# Reading a minibinder interface on a DNA repair protein

The starting design is a 63-residue minibinder that lays two helices and their connecting loop against its target, methylated-DNA--protein-cysteine methyltransferase.

Target sequence: MRVLRSLRPVQGAPPEAVSIGFVETWIGRVYVVVSRGDVTLVSLVDEPEILEGARSNSTDPVLREALRQLDEYFRGTRRCSVLPVRPVGTPFQLRVWRATSAIRYGETRTYAEVARSIGVPSGARAVGSALSANPLPVLIPCHRVVRSDGRVGGYSPHPRLKVMLLRFEAENAGKEWSTGTGRSSASIRSMRS

Starting binder: MTEEELETLKALIELIERPGLSIQQRQILLNIIRKEFPNVKVKMEITPGKDGVKVKVEAEIEN

Here is the predicted structure of the unmutated complex.
């Protein structure tokens, strides 16, 4: 299943069965796992020590492309990803992640809006649970789903990181979205200052 | 198993053990290990730690 309307980048050596690598970013080190030519995990954990097996340059072209696109995202020069992804989850989780992938850079949606968009209008709590299990943060932009009061937090396992990513995207978008336009980027009120 | 495969396996195990991953994310990595290294027997142990939980992965390579 494709979560991000993307074509597989195809250059170089055949993909390995599994590969792992990382990119250094302003939030710390981000690890990526590729399995059978698809990105299956992105890790945005704290600045851990370097994993020895992730230091070497893999010949996996999907891994190299994923690291390049993530580097560009964190530098502020890429707003959407074009990568083969294979997030593993329940049918409900996959529906939530697919809906979340449609949220554009610098925009937000509430948990209730996501629940409504997948036909489960009373399912905001369940949406939150599904987003906390997101295996592909940034690529599936769970950070763009916020509480109905406009605050970040709630179901996020990494609320500080979520705030940082939302602020970063708003700044790179150049302008805040006006509340009168039906856009929600201005809804990050409690964390903007 | 090649040296590259062994290093990849070690990196996956270390990633599973790092703080900050959800249980489902750790299970995803375990399942990748089981699928891609079928001669490796792995299990995950979660115990209380100083600042939450401590995760340990035990792995045996079968010939």
């Amino acid at each position: 299943m494709r979560v991000l309307r993307s074509l597989r980048p195809v250059q170089g050596a055949p993909p390995e069965a599994v590969s792992i690598g990382f990119v250094e970013t302003w939030i710390g080190r981000v690890y990526v796992v590729v399995s059978r030519g698809d990105v299956t995990l992105v890790s945005l954990v704290d600045e851990p020590e370097i994993l020895e097996g992730a230091r070497s340059n893999s010949t996996d072209p999907v891994l190299r492309e994923a690291l390049r696109q993530l580097d560009e995202y964190f530098r502020g020069t890429r707003r959407c990803s074009v990568l083969p992804v294979r997030p593993v989850g329940t049918p409900f989780q996959l529906r939530v992640w697919r809906a979340t992938s449609a949220i554009r850079y610098g925009e937000t949606r509430t948990y209730a809006e996501v629940a409504r968009s997948i036909g489960v209008p009373s399912g905001a709590r369940a949406v939150g649970s599904a987003l906390s299990a997101n295996p592909l943060p940034v690529l599936i932009p769970c950070h763009r789903v916020v509480r109905s009061d406009g605050r970040v937090g709630g179901y996020s396992p990494h609320p500080r990181l979520k705030v940082m990513l939302l602020r970063f995207e708003a700044e790179n978008a150049g302008k805040e979205w006006s509340t009168g336009t039906g856009r929600s980027s201005a809804s990050i009120r409690s964390m903007r200052s | 198993m090649t040296e590259e495969e062994l290093e990849t396996l070690k990196a996956l195990i270390e990633l599973i053990e790092r703080p900050g991953l959800s249980i489902q994310q750790r299970q995803i990595l375990l399942n990748i290990i089981r699928k891609e290294f079928p001669n490796v027997k792995v299990k995950m142990e979660i115990t209380p730690g100083k600042d939450g939980v401590k995760v340990k992965v035990e792995a045996e390579i079968e010939n």

Helix 1 rests on target residues I20, V33, L51 and G53. Helix 2 covers the target's V18, L41, V88 and P135, while the loop reaches its E49 and H158. Every structure here is predicted, and every binding outcome is inferred from those models, not measured. Each variant is compared with the baseline, the best design so far, and mutations always refer to the binder.

## The two helices and the turn between them

Q: What does Q24A, early in helix 2, do?

A: Predicted affinity is lower. Alanine still touches target A133 but cannot make glutamine's hydrogen bond to target Q93. Binder Q25 also loses its bond to the backbone of target N134. A new bond from binder E14 to the backbone of target E52 apparently does not compensate.

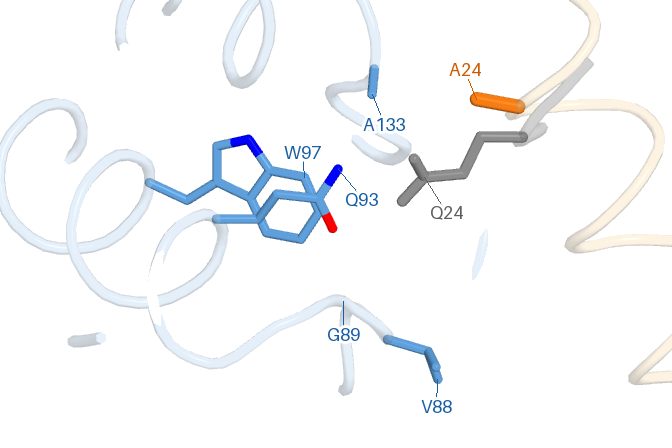
Q24A near target Q93 and A133, with the old side chain gray, the new one orange and target residues blue. In every panel, a dashed line is a polar contact in that particular model; a bond that most other predictions lack is treated as absent in the text.

Q: How does A11L in helix 1 fare?

A: It lowers predicted affinity. Alanine sits against target I20 and G53, whereas leucine meets I20 and A54. Binder L15 shifts from target L51 to I20, and binder R18 loses its hydrogen bond to the backbone of target E49. The extra bulk may nudge the helix out of place.

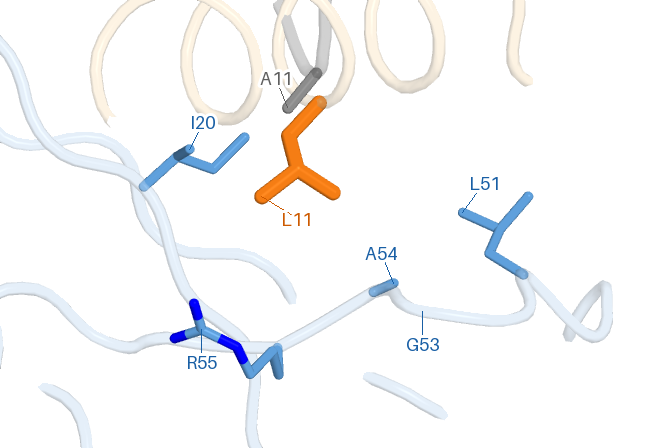
A11L beside target I20, G53 and A54.

Q: What happens with G20Y in the loop plus Q24M and I28M in helix 2?

A: Predicted affinity is far lower, and the binder has no reliable placement. In the baseline, the G20 backbone bonds to target H158, Q24 bonds to target Q93, and I28 lies against target V88 and P135. Disturbing any of these could contribute.

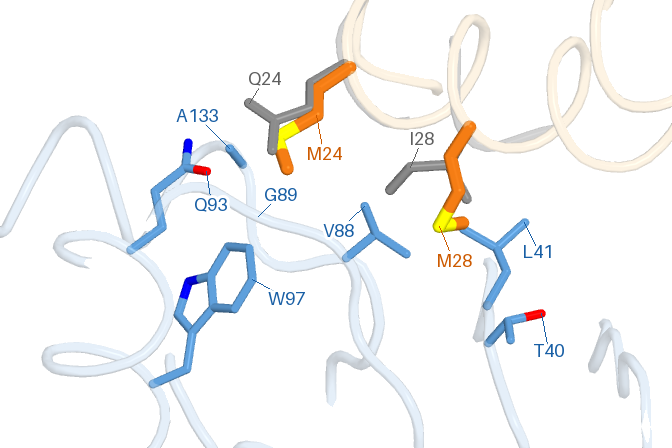
Q24M and I28M with target V88, Q93 and A133.

Q: What about L12F in helix 1?

A: This variant has much lower predicted affinity, with no dependable pose. Leucine rests on target V33. Phenylalanine is also hydrophobic, so the likely difficulty is fitting its larger, rigid ring.

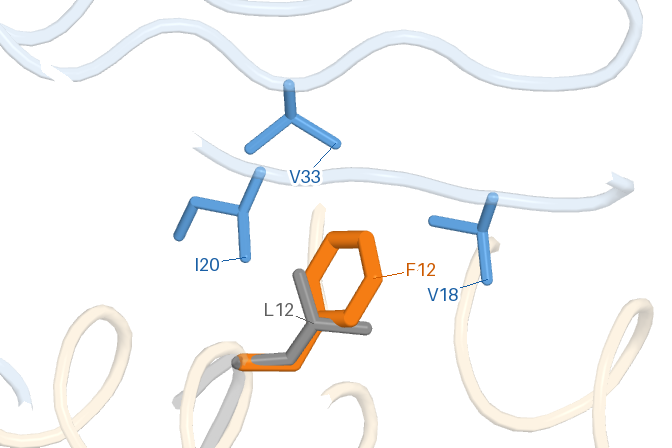
L12F overlaid on the baseline pose, near target V18, I20 and V33.

Q: How does the loop take L21Y?

A: Predicted affinity falls sharply, and the binding arrangement becomes uncertain. Leucine only grazes target S43, so its contacts do not explain the loss.

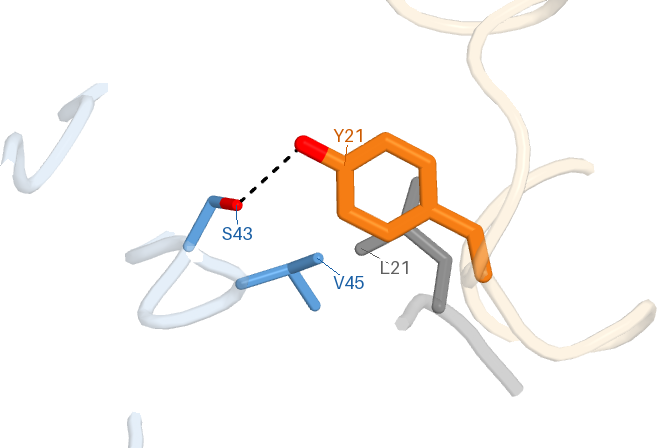
L21Y beside target S43 and V45.

Q: What comes of combining A11I, Q24E and I28V across both helices?

A: The result is far lower predicted affinity and an unresolved pose. Isoleucine adds bulk by target I20 and G53, glutamate puts a charge where an amide bonded to target Q93, and valine shortens the side chain facing target V88 and P135. Their effects cannot be separated.

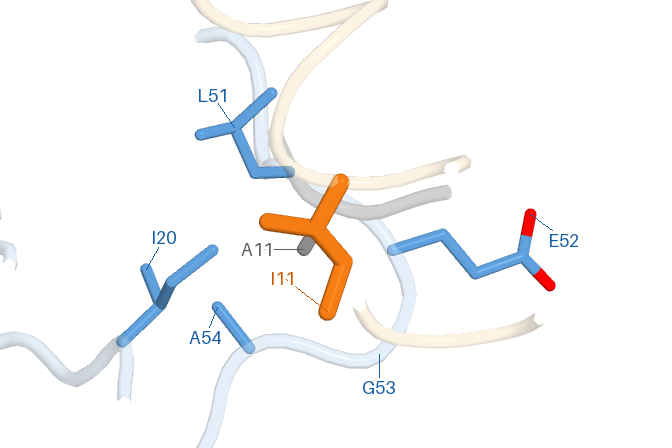
A11I with target I20, G53 and A54.

## The helix ends and flanks

Q: What does E36P do at the end of helix 2?

A: It leaves predicted affinity much lower, with no trustworthy pose. Glutamate contacts target A17 and V18 and forms a salt bridge with target R36. Proline removes the charge and lacks the backbone NH used in helical hydrogen bonds, and either could matter.

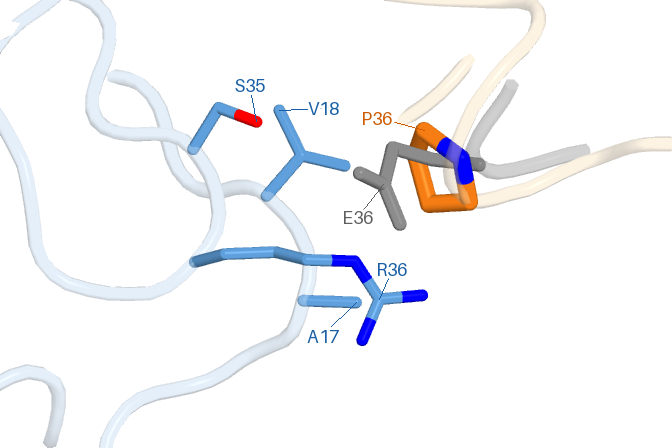
E36P overlaid on the baseline pose, near target A17, V18 and R36.

Q: And T8G, in helix 1?

A: Predicted affinity is far lower, and the model cannot place the binder with confidence. Threonine only brushes target V18 and I20, so glycine's tendency to loosen helices may matter more than the lost contact.

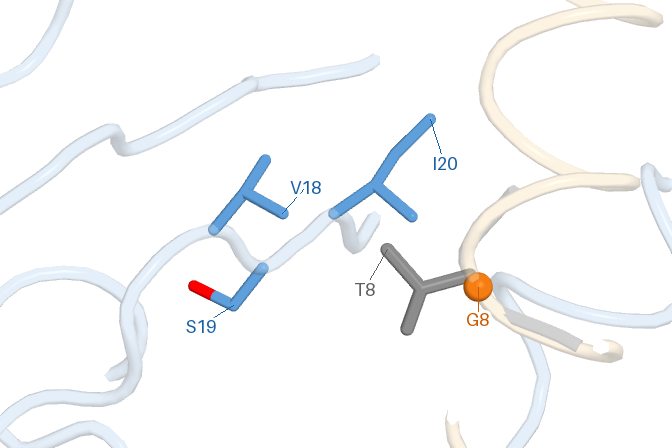
T8G overlaid on the baseline pose, beside target V18 and I20.

Q: How do R18M and S22E in the loop work with E36H in helix 2?

A: Together they give much lower predicted affinity and no clear docking. Methionine lacks the polar group with which arginine can bond to the backbone of target E49. Histidine cannot replace the salt bridge to target R36, and S22E adds charge near target S132 and A133. No single cause is isolated.

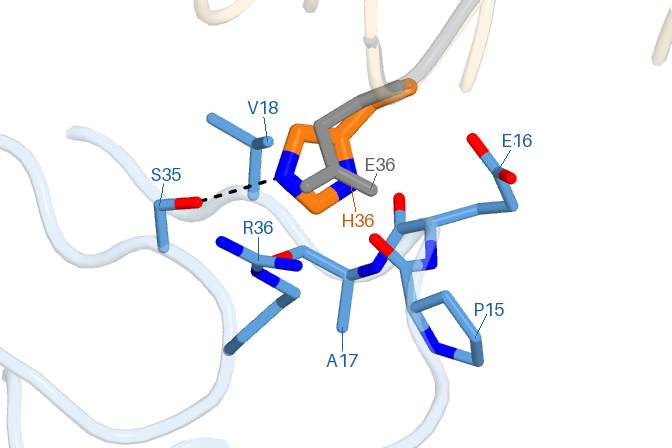
E36H near target A17, V18 and R36.

Q: What follows from E7R, a charge reversal in helix 1?

A: Predicted affinity is far higher, and this variant becomes the baseline. Glutamate skims target G53, while arginine lightly touches target E52, G53 and S56. Such faint contacts do not explain the gain. A positive charge may suit this acidic stretch of the target, although no salt bridge appears.

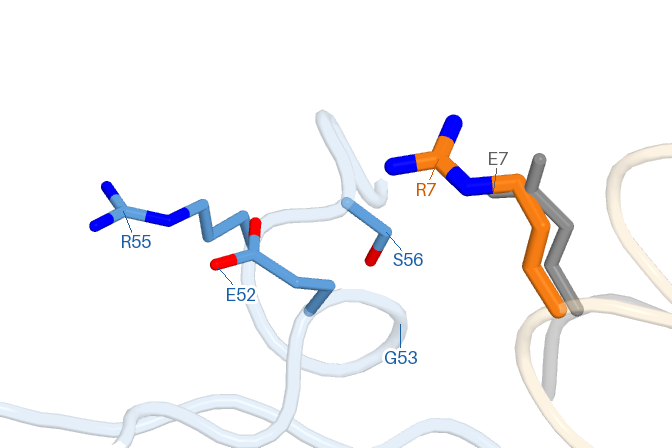
E7R alongside target E52, G53 and S56.

Q: What if helix 1 now takes R7E, A11V and E14D?

A: Predicted affinity drops steeply. Position 7 again only skims target G53, valine adds target A54 to alanine's contacts, and aspartate sits more firmly on target L51 than glutamate did. Binder L12 gains target I20, while binder L29 loses target V33. Undoing E7R probably accounts for much of the drop, though the other mutations may contribute.

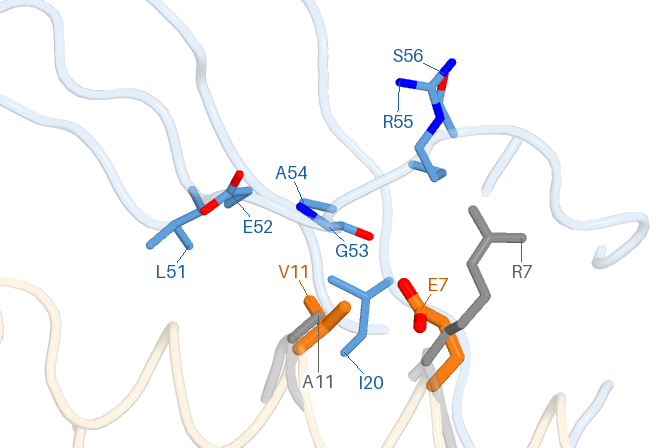
A11V and R7E with target I20, E52, G53 and A54.

## The face of helix 2 and its surroundings

Q: Where do P19V in the loop and Q25I and I28W in helix 2 lead?

A: They lead to far lower predicted affinity, with the pose in doubt. In the baseline, P19 touches target E47, and Q25 lies against target L41 and P135 while bonding to the N134 backbone. Isoleucine's side chain cannot hydrogen-bond, and tryptophan may crowd target V88 and P135.

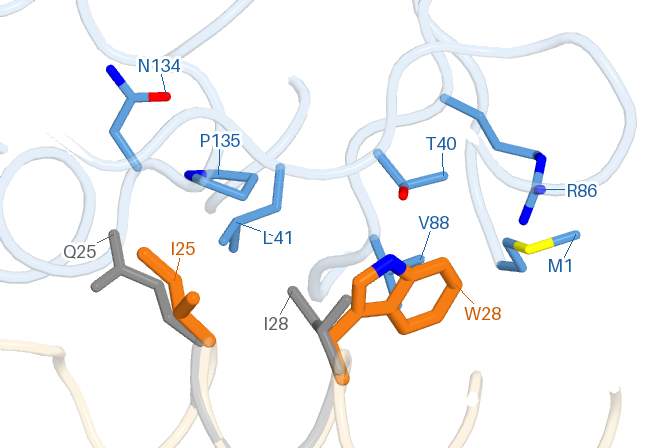
Q25I and I28W overlaid on the baseline pose, near target L41, V88, N134 and P135.

Q: What is the effect of E4K in helix 1, Q24N in helix 2 and E58D in strand 2?

A: Predicted affinity is higher, and all three join R7 in the baseline. E4 only grazed target S56, whereas K4 forms a salt bridge with target E16. Position 24 trades hydrogen bonds to target Q93 and the V88 backbone for packing against target A133 and a bond to its backbone. Binder Q25 switches its backbone partner from target N134 to V42. Position 58 makes no lasting contact either way, so the other two mutations seem likelier contributors, though neither is tested alone.

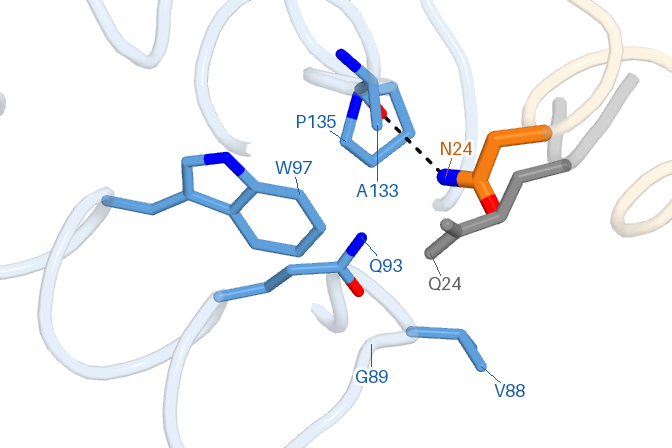
Q24N among target V88, Q93 and A133.

Q: How does K35E, a charge reversal in helix 2, compare?

A: Predicted affinity is essentially unchanged, so the baseline keeps K35. Neither side chain holds a steady contact with the target here, which probably explains the tolerance.

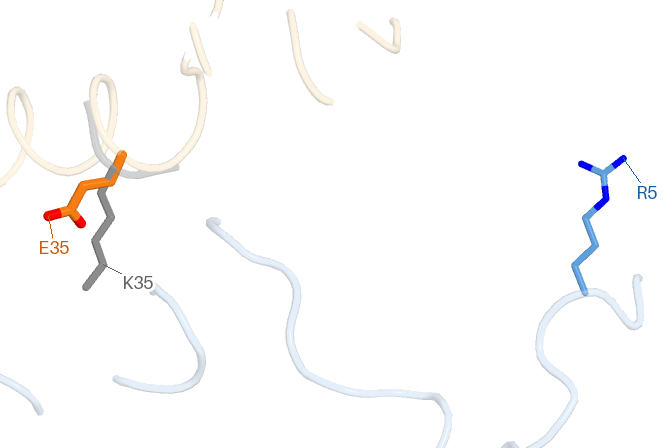
K35E with target R5.

Q: What do Q25K, L29A and E36D, all in helix 2, do together?

A: They make predicted affinity much lower and leave no credible pose. Lysine brings charge to the site by target L41 and P135, and alanine removes the bulk that met target V33 and L41. Aspartate may be too short to keep glutamate's hydrogen bond to target S35 and salt bridge to target R36.

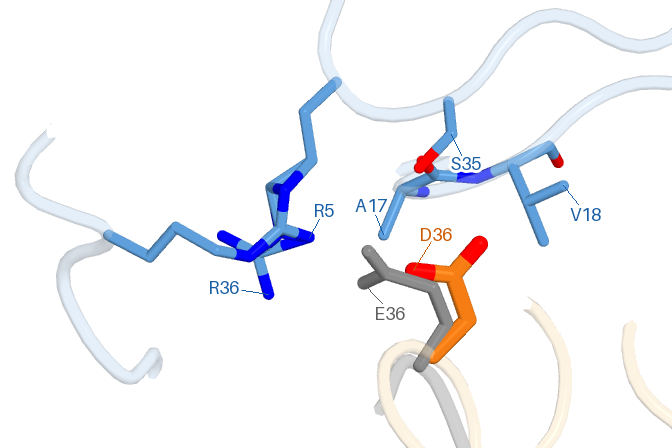
E36D overlaid on the baseline pose, near target S35 and R36.

Q: Suppose Q25K and L29A come with the loop mutation S22E instead?

A: Again, predicted affinity is far lower. Serine scarcely reached target S132 and A133, while glutamate bonds to target H158. Lysine keeps target L41 and P135, adds P137, and bonds to the backbone of N134 instead of V42. However, alanine loses target V33 and hardly reaches L41. Binder R18 loses its bond to target E49, binder P19 leaves target E47, and binder K35 lies near the like-charged target R86. These costs seem to outweigh the new contacts.

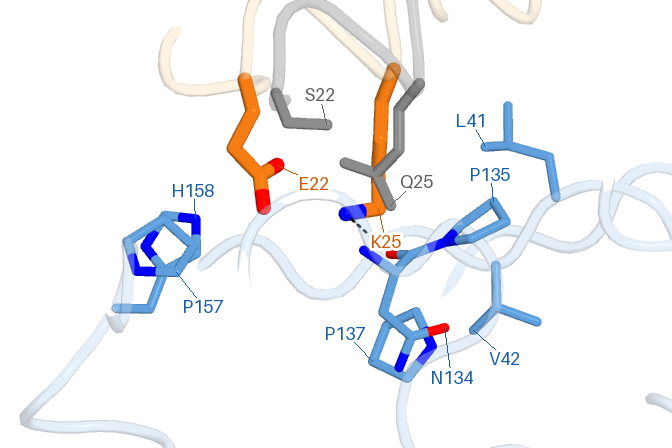
Q25K and S22E with target L41, N134, P135 and H158.

Q: What results from L15Q in helix 1, R18Y in the loop and E36D in helix 2?

A: Much lower predicted affinity results, and the binder's position is uncertain. Glutamine puts a polar group where leucine met target Y31 and L51. Tyrosine replaces an arginine that lay along target V45, E47 and L51 and bonded to the E49 backbone. Aspartate shortens the reach toward target R36. Each is a plausible cost.

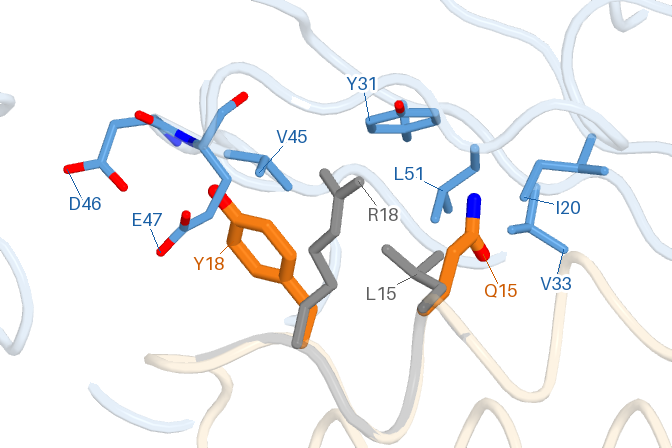
R18Y and L15Q overlaid on the baseline pose, near target Y31, V45, E47 and L51.

## What this target wants from a binder

The best design carries E4K, E7R, Q24N and E58D. Its modelled interface is confident, and its predicted affinity is far higher than that of the starting design.

Final binder: MTEKELRTLKALIELIERPGLSINQRQILLNIIRKEFPNVKVKMEITPGKDGVKVKVDAEIEN

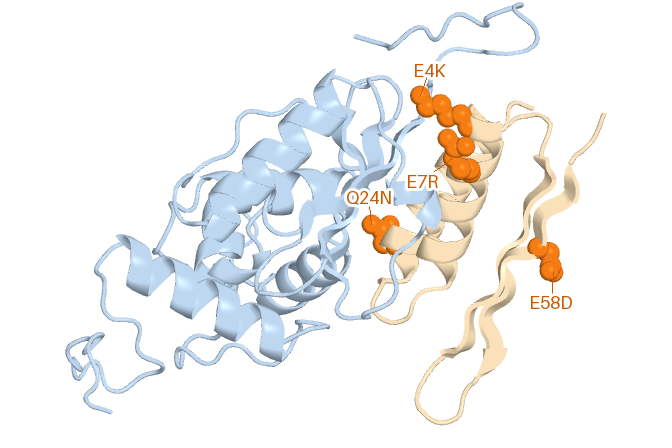
The final complex, with the target pale blue, the binder pale orange and side chains that differ from the start as orange spheres.

The predictions favor a closely fitted hydrophobic face. On helix 1, that means a small A11 against target I20 and G53, L12 on target V33, and L15 on target Y31 and L51. Binder I28, L29, I32 and F37 extend this face across target V88, P135, L41 and V18, though I32 and F37 are never varied.

Around it, they favor hydrogen bonds to the target backbone from binder R18, N24 and Q25, along with complementary charges: K4 by target E16 and E36 by target R36. Arginine at binder position 7, near target E52, is the only gain traced to a single mutation.

They disfavor aromatic replacements for binder L12 and L21, extra bulk at 11, alanine at 24, glycine at 8 and proline at 36. Variants that alter binder R18, Q25, I28 or L29 also have lower predicted affinity, but each carries several mutations, so the case for keeping any one of those residues is less direct.